# Mutating a minibinder against a beta/gamma crystallin domain protein

The target was the Streptomyces killer toxin-like beta/gamma crystallin domain-containing protein from an unclassified Arthrobacter.

Target sequence: MKLAQHLQPTMRKAAVSLTGVCLAAGMLFGGAAAANAANQVDCAGRTDWYILMSDTEEQCFANYGDLNMYMQYVSTISTGNNDGWVTFYDYIEGAWYDSAYRPHWYTGNFNSPVEVTWVHLR

Starting binder sequence: QNNANLTEEQKRQRRRVLQAAFRYAKSAEEAIAIFDDHPELFSEEERARLRRIVRKFFAKKQQ

Predicted structure:
């Protein structure tokens, strides 16, 4: 019997944390990943962030790069002083898509409810 | 009812339920019944929002 499902959290934490640190040090990917990462910021009433909006919340993002995140029922994108796109799940199509690339100072709406899990800022 | 604390398995389960509702339900009422069968995945507040969404969606399908 394979214990992979039962050991997934343990195997990820025990084996990956030890070897992951060693591999990251050997490959130095940590620095490159940090240099290419977007990040979530406090919106603070500013309009120049990359902003995702739903009926009940907004999430704001900055800096060039990619960020794994999670926001459901997203209806609106406002790019602010950023270019970029998002990766999302369309509940109706039942599939993952990349949104169109949008330039600075674009605002647009999704036609249907979506779940965003990646922000890509360029 | 706080979606920020969902496990990855719960996120997958929510996606399957939402897809079943939007893709396979034949009416807004049928979609709502599907959400109501999963109170562990969707809070009452979230289901209220989903009712608005599915009613708009099915109204557009009648065009």
């Amino acid at each position: 019997m394979k214990l992979a499902q039962h050991l997934q959290p343990t195997m990820r934490k025990a084996a990956v944390s030890l070897t992951g640190v060693c591999l990251a040090a050997g490959m130095l990917f940590g620095g490159a990943a940090a240099a290419n990462a977007a990040n979530q910021v406090d919106c603070a009433g500013r309009t120049d962030w990359y902003i995702l909006m739903s009926d009940t919340e907004e999430q704001c993002f900055a800096n060039y790069g990619d960020l794994n995140m999670y926001m459901q029922y997203v209806s609106t994108i406002s790019t602010g002083n950023n270019d970029g796109w998002v990766t999302f799940y369309d509940y109706i199509e039942g599939a993952w898509y990349d949104s169109a690339y949008r330039p600075h100072w674009y605002t647009g709406n999704f036609n249907s409810p979506v779940e965003v899990t990646w922000v890509h800022l360029r | 009812q706080n979606n920020a604390n969902l496990t990855e398995e719960q996120k997958r389960q929510r996606r399957r339920v939402l897809q079943a509702a939007f893709r396979y339900a034949k009416s807004a009422e049928e979609a709502i019944a599907i959400f109501d069968d999963h109170p562990e995945l969707f809070s009452e507040e979230e289901r209220a929002r989903l009712r608005r969404i599915v009613r708009k969606f099915f109204a557009k399908k009648q065009q």

All structures and binding outcomes were computational predictions, and none was measured experimentally.

## Round 1: K11E

Binder K11, in helix 1, had no stable contact with the target. Upon K11E, the complex was predicted to form far more readily, and the variant became the incumbent. E11 made no stable contact either, but the pose shifted: binder L18 met target Y73, and binder Q19 lay against target Y91 and hydrogen-bonded to the I92 backbone. Binder I53 left target P113. The benefit was probably indirect, arising from the repositioning.

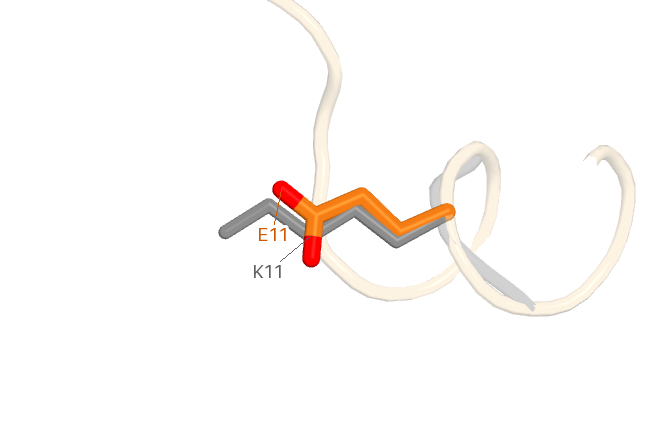
K11E with the old binder overlaid on the new pose, the old side chain gray and the new orange; target residues, blue in close-ups, are too distant to appear. Here and below, any dashes link polar atoms that lie close in one sampled model; the discussion ignores those that don't recur across predictions.

## Round 2: Q19L/F22Q

In helix 1, binder Q19 touched target Y91 and bonded to the I92 backbone, while binder F22 rested on target Y91, I92 and P113. Against the incumbent, Q19L/F22Q was predicted to bind far more weakly and was discarded. It could not be placed reliably on the target. Swapping an aromatic ring for an amide at a hydrophobic patch was a plausible cause, although neither mutation was tested alone.

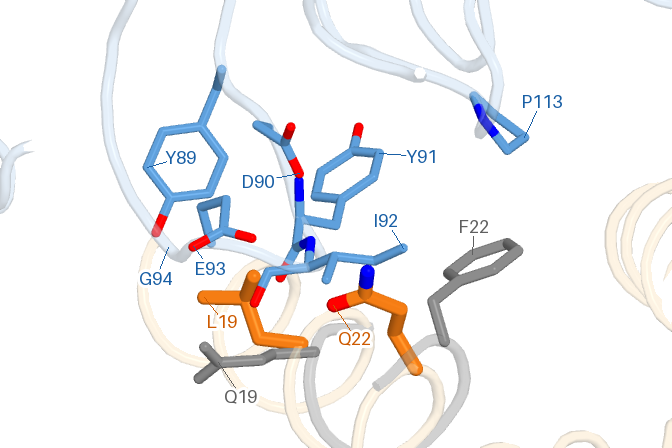
Q19L/F22Q overlaid on the earlier pose, beside target Y91, I92 and P113.

## Round 3: Q19H

Binder Q19, with its contacts to target Y91 and I92, was next mutated alone. For Q19H, the prediction was no real difference in affinity, so Q19 stayed. H19 hydrogen-bonded to the backbone of target Y91, I92 and G94 and touched E93 and G94, while binder F22 lost target I92. The extra bonds may have merely replaced bonds to water.

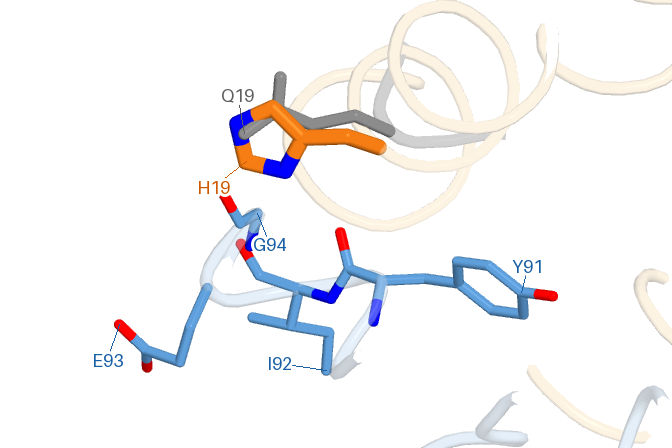
Q19H beside target Y91, I92, E93 and G94.

## Round 4: L6F/E11K/L18D

Binder L6, in the N-terminal loop, and E11 lacked stable contacts, whereas L18 in helix 1 lay against target Y73 and Y91. One would expect L6F/E11K/L18D to bind more tightly than the incumbent, which it replaced.

F6 and the restored K11 both met target Y70, whose ring suits aromatic and cationic partners. D18 kept both tyrosine contacts and hydrogen-bonded to target Q72 and Y73, despite the like charge of target E115 nearby. Binder R15 reached E115, F22 traded target I92 for Y73, and K56 formed a salt bridge with target D55. Hydrogen bonds from binder E46 to target Y73 and binder R49 to target S54 disappeared. No single mutation could be credited, but the E11 of round 1 was evidently dispensable in this setting.

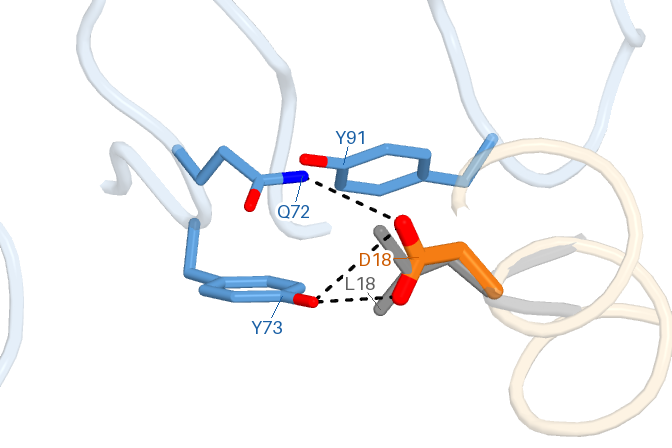
L18D beside target Q72, Y73 and Y91, with the old binder overlaid on the new pose.

## Round 5: N2F

Binder N2, in the N-terminal loop, lay against target Y70. With N2F, the modelled hold on the target was essentially unchanged, and the incumbent stood. F2 only grazed target E57, suggesting that the Y70 contact from this position contributed little.

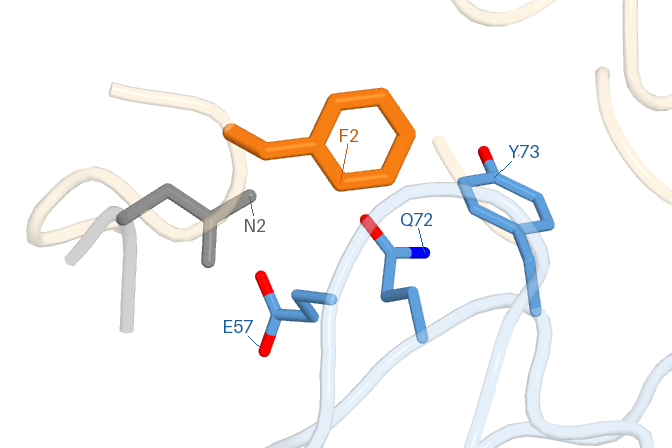
N2F near target E57, Q72 and Y73, with the old binder overlaid on the new pose.

## Round 6: R15L/K60E

Binder R15, in helix 1, lay along target Y89, W96 and E115 and formed a salt bridge with E115; K60, in helix 3, had no stable contact. Upon R15L/K60E, the complex was predicted to form far less readily, and the pair was dropped. L15 touched only target Y89 and Y91, E60 remained unengaged, and binder Q19 lost its backbone bond. Losing the salt bridge was the likeliest cause, though K60E also made the binder more negative opposite an acidic surface.

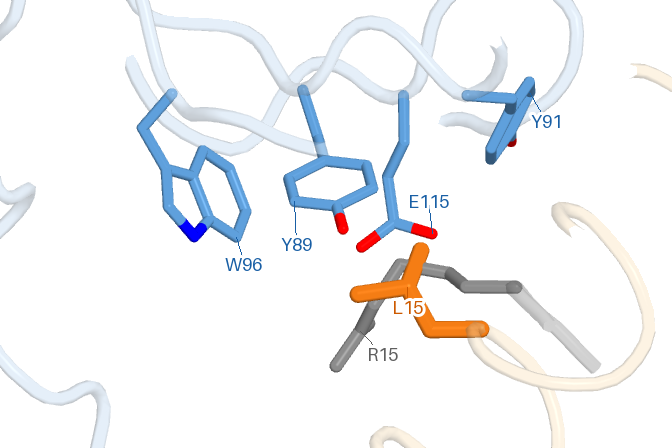
R15L beside target Y89, Y91, W96 and E115.

## Round 7: I53K

Binder I53, in helix 3, sat against target D55 and Y73. Relative to the incumbent, I53K was predicted to bind far more weakly and was rejected. No dependable pose emerged. Although a lysine might have paired with D55, the site apparently needed a nonpolar side chain against the tyrosine ring.

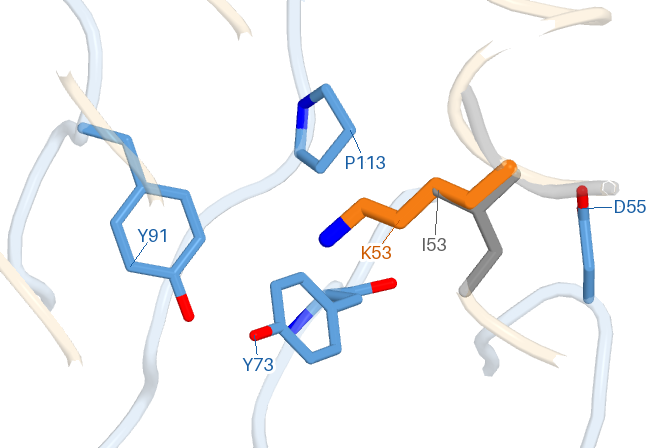
I53K overlaid on the earlier pose, near target D55, Y73, Y91 and P113.

## Round 8: N3P/Q10E/D18N

Binder N3, in the loop, touched target Y70, and Q10, in helix 1, had no steady partner. D18 bonded to target Q72 and Y73 and contacted Y91. N3P/Q10E/D18N probably made no real difference to predicted affinity and was not kept. P3 retained Y70, and E10 stayed free. N18 kept both tyrosines and the Y73 bond, shedding the Q72 bond along with the repulsion from target E115; these effects may have cancelled.

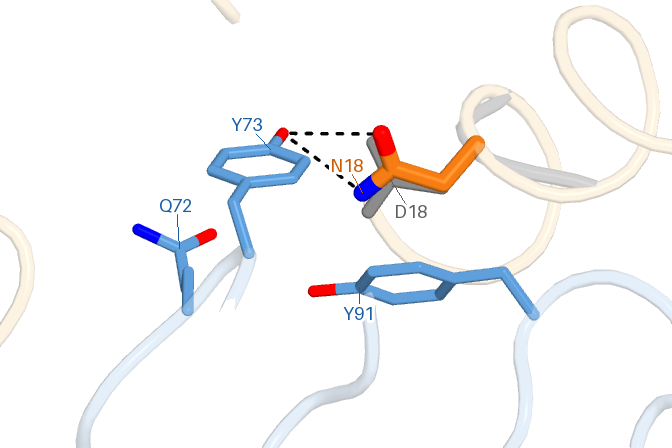
D18N beside target Q72, Y73 and Y91.

## Round 9: D18S/F57H

Binder D18 engaged target Q72, Y73 and Y91, while binder F57, in helix 3, covered target I92, S112 and P113. One would expect D18S/F57H to bind far more weakly than the incumbent, which remained. In a different pose, the positions roughly exchanged partners: S18 met I92 and P113, and H57 met Y73 and Y91. A shorter residue at 18, a more polar ring at 57, or both may have undermined the earlier arrangement.

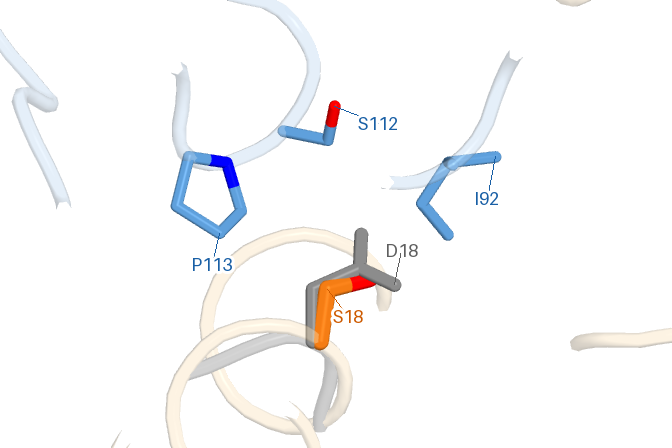
D18S near target I92, S112 and P113, with the old binder overlaid on the new pose.

## Round 10: R14H/F35Y

Binder R14, in helix 1, hydrogen-bonded to target Q72, and F35, in helix 2, grazed target Y73. With R14H/F35Y, the predicted hold on the target tightened, making this the incumbent. H14 and Y35 only brushed those same partners, while binder N3 gained a hydrogen bond to Q72. The smaller histidine may have made room for the loop, but the contacts did not clearly explain the gain or separate the mutations.

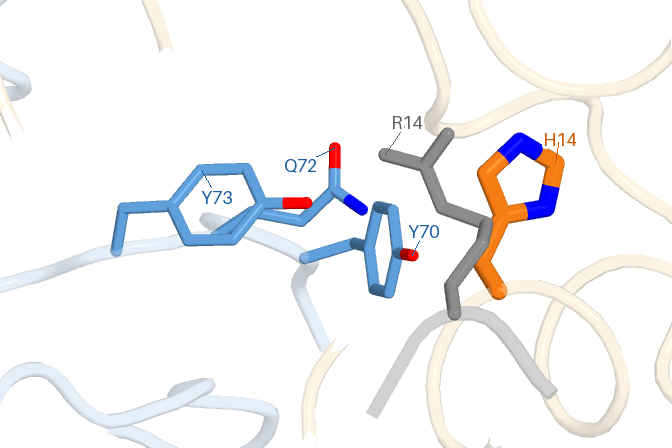
R14H near target Y70, Q72 and Y73.

## Round 11: R23K

Binder R23, in helix 1, rested on target I92. Upon R23K, the modelled complex formed about as readily, and R23 was retained. K23 made the same contact, presumably because both residues offer an aliphatic stem.

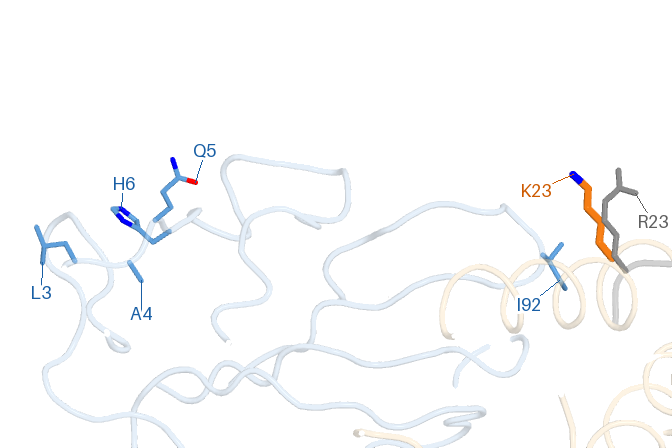
R23K near target I92 and target residues L3 to H6.

## Round 12: N3P/A20L

Binder N3 touched target Y70 and bonded to Q72; A20, in helix 1, had no stable contact. N3P/A20L and the incumbent were predicted to bind about equally, so neither mutation was adopted. P3 only skimmed Y70, and L20 stayed unengaged. Binder R49 left target T56 for a hydrogen bond with S54 and a salt bridge with E57, while binder K56 lost its bridge to target D55. Either these exchanges balanced or the contacts mattered little.

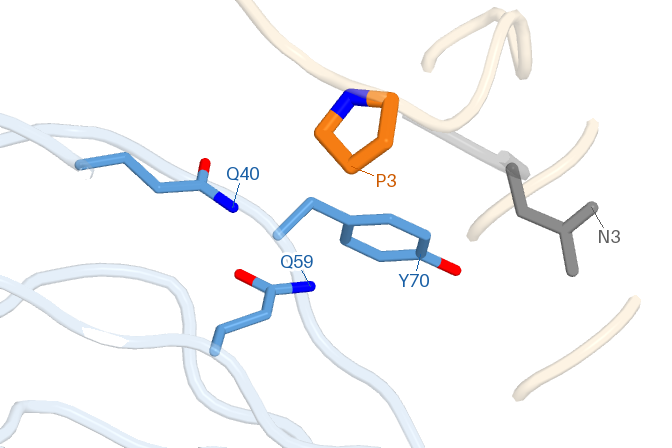
N3P near target Q40, Q59 and Y70, with the old binder overlaid on the new pose.

## Round 13: Q1K

The binder's terminal Q1 grazed target E57. The prediction for Q1K was probably no real change in affinity, and the incumbent stood. K1 also only grazed E57, a chain end perhaps being too mobile to sustain a salt bridge.

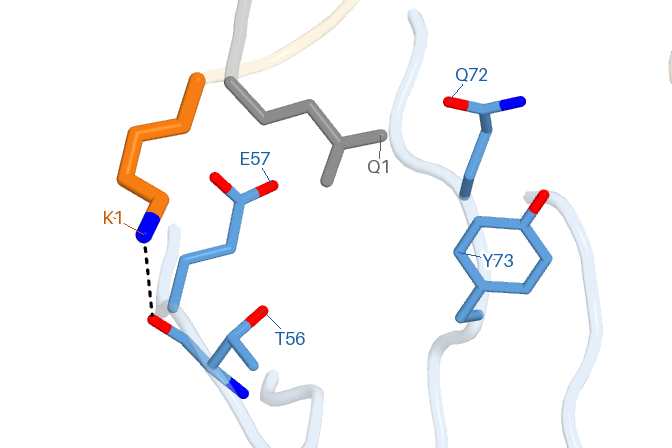
Q1K near target T56, E57, Q72 and Y73.

## Round 14: Q19V

Binder Q19 still touched target Y91 and bonded to the I92 backbone. One would expect Q19V to bind about as tightly as the incumbent, and it was not carried forward. V19 lay against target Y89 and Y91, with no hydrogen bond. Together with Q19H, this suggested that either polar or nonpolar contacts could serve here.

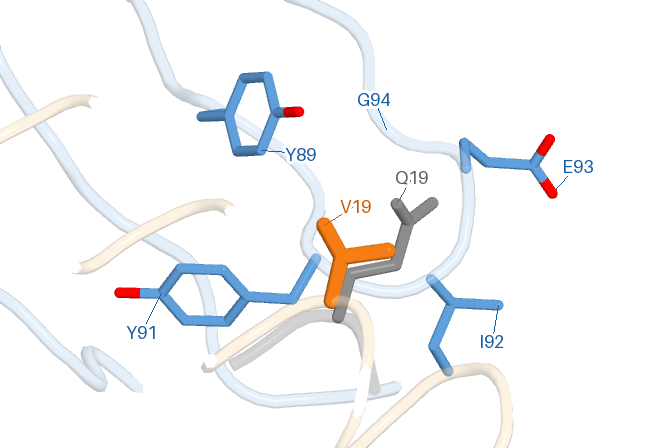
Q19V beside target Y89, Y91, I92, E93 and G94.

## Round 15: F6V/K11E

Binder F6 and K11 both rested on target Y70. With F6V/K11E, the predicted hold loosened greatly, and the variant was discarded. Neither V6 nor E11 kept a stable contact, and binder N3 lost both target Y70 and Q72. The N-terminal segment had apparently lost its anchor. K11E had helped in round 1, when K11 had no partner, so either its effect depended on context or F6V drove the loss.

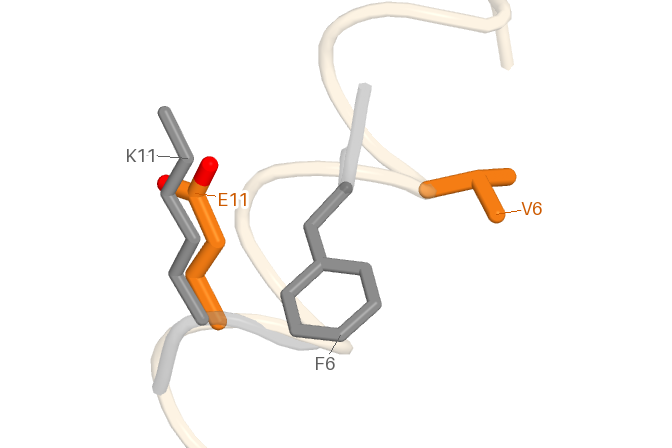
F6V/K11E with the old binder overlaid on the new pose and no target residue near enough to draw.

## Round 16: F22I/K61Y

Binder F22 sat on target Y73, Y91 and P113, while K61, in helix 3, had no steady partner. Upon F22I/K61Y, the complex was predicted to form far less readily, leaving the incumbent in place. I22 kept those partners and added target I92, and Y61 brushed target N111. Binder F57 lost I92, and Q19 moved its backbone bond from I92 to Y91. These contacts poorly explained so large a loss; a flat ring may fit the tyrosines better, but K61Y could not be excluded.

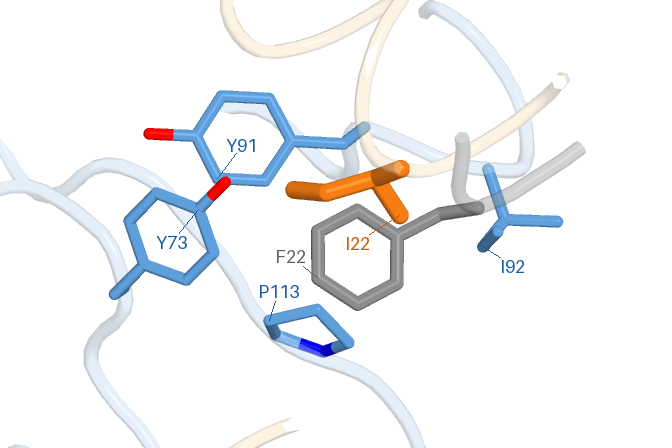
F22I beside target Y73, Y91, I92 and P113.

## Round 17: R15T/I53L

Binder R15 touched target Y89 and formed a salt bridge with E115, and binder I53 lay against target D55 and Y73. Compared with the incumbent, R15T/I53L was predicted to bind more weakly and was rejected. T15 kept Y89 but offered E115 only a hydrogen bond, and L53 traded D55 for target P113. Binder Q19 left target Y91 and I92 to bond with Y89. As in round 6, the missing salt bridge was a plausible cause, though I53L may have contributed.

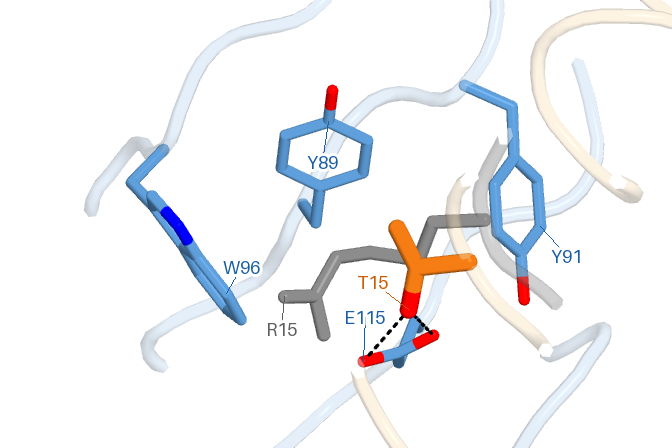
R15T beside target Y89, Y91, W96 and E115.

## Final design and what the predictions favored

The best design came from round 10 and differed from the start by L6F/R14H/L18D/F35Y. It was predicted to bind far better than the starting binder, through a confidently modelled interface.

Final binder sequence: QNNANFTEEQKRQHRRVDQAAFRYAKSAEEAIAIYDDHPELFSEEERARLRRIVRKFFAKKQQ

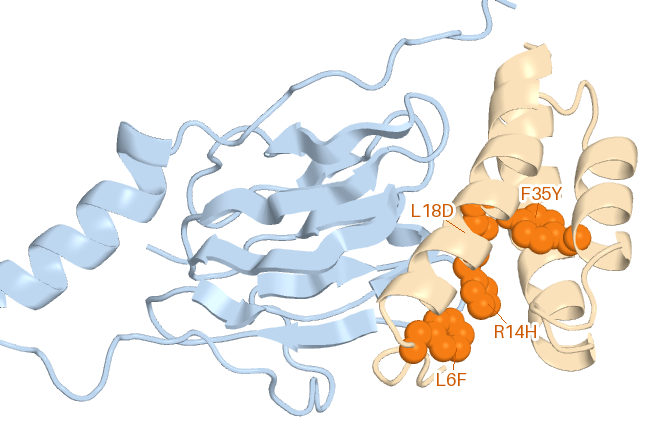
The final complex, with the target pale blue, the binder pale orange and side chains that differ from the start as orange spheres.

The predictions favored nonpolar coverage of target Y73, Y91, I92 and P113, with aromatic rings at binder positions 22 and 57 and an aliphatic residue at 53. They also favored an aromatic residue at 6 together with lysine at 11 against target Y70, arginine at 15 opposite target E115, and aspartate or asparagine at 18 bonding to target Y73. Binder R52 and K56 paired with target D55, though neither was mutated. Binder positions 1, 2, 3, 10, 19, 20 and 23 tolerated substitution.

The clearest mutation to avoid was lysine at 53. The predictions also disfavored variants that removed R15, replaced F22 or F57, or gave up the F6 and K11 pair, although each of those losses involved two mutations at once.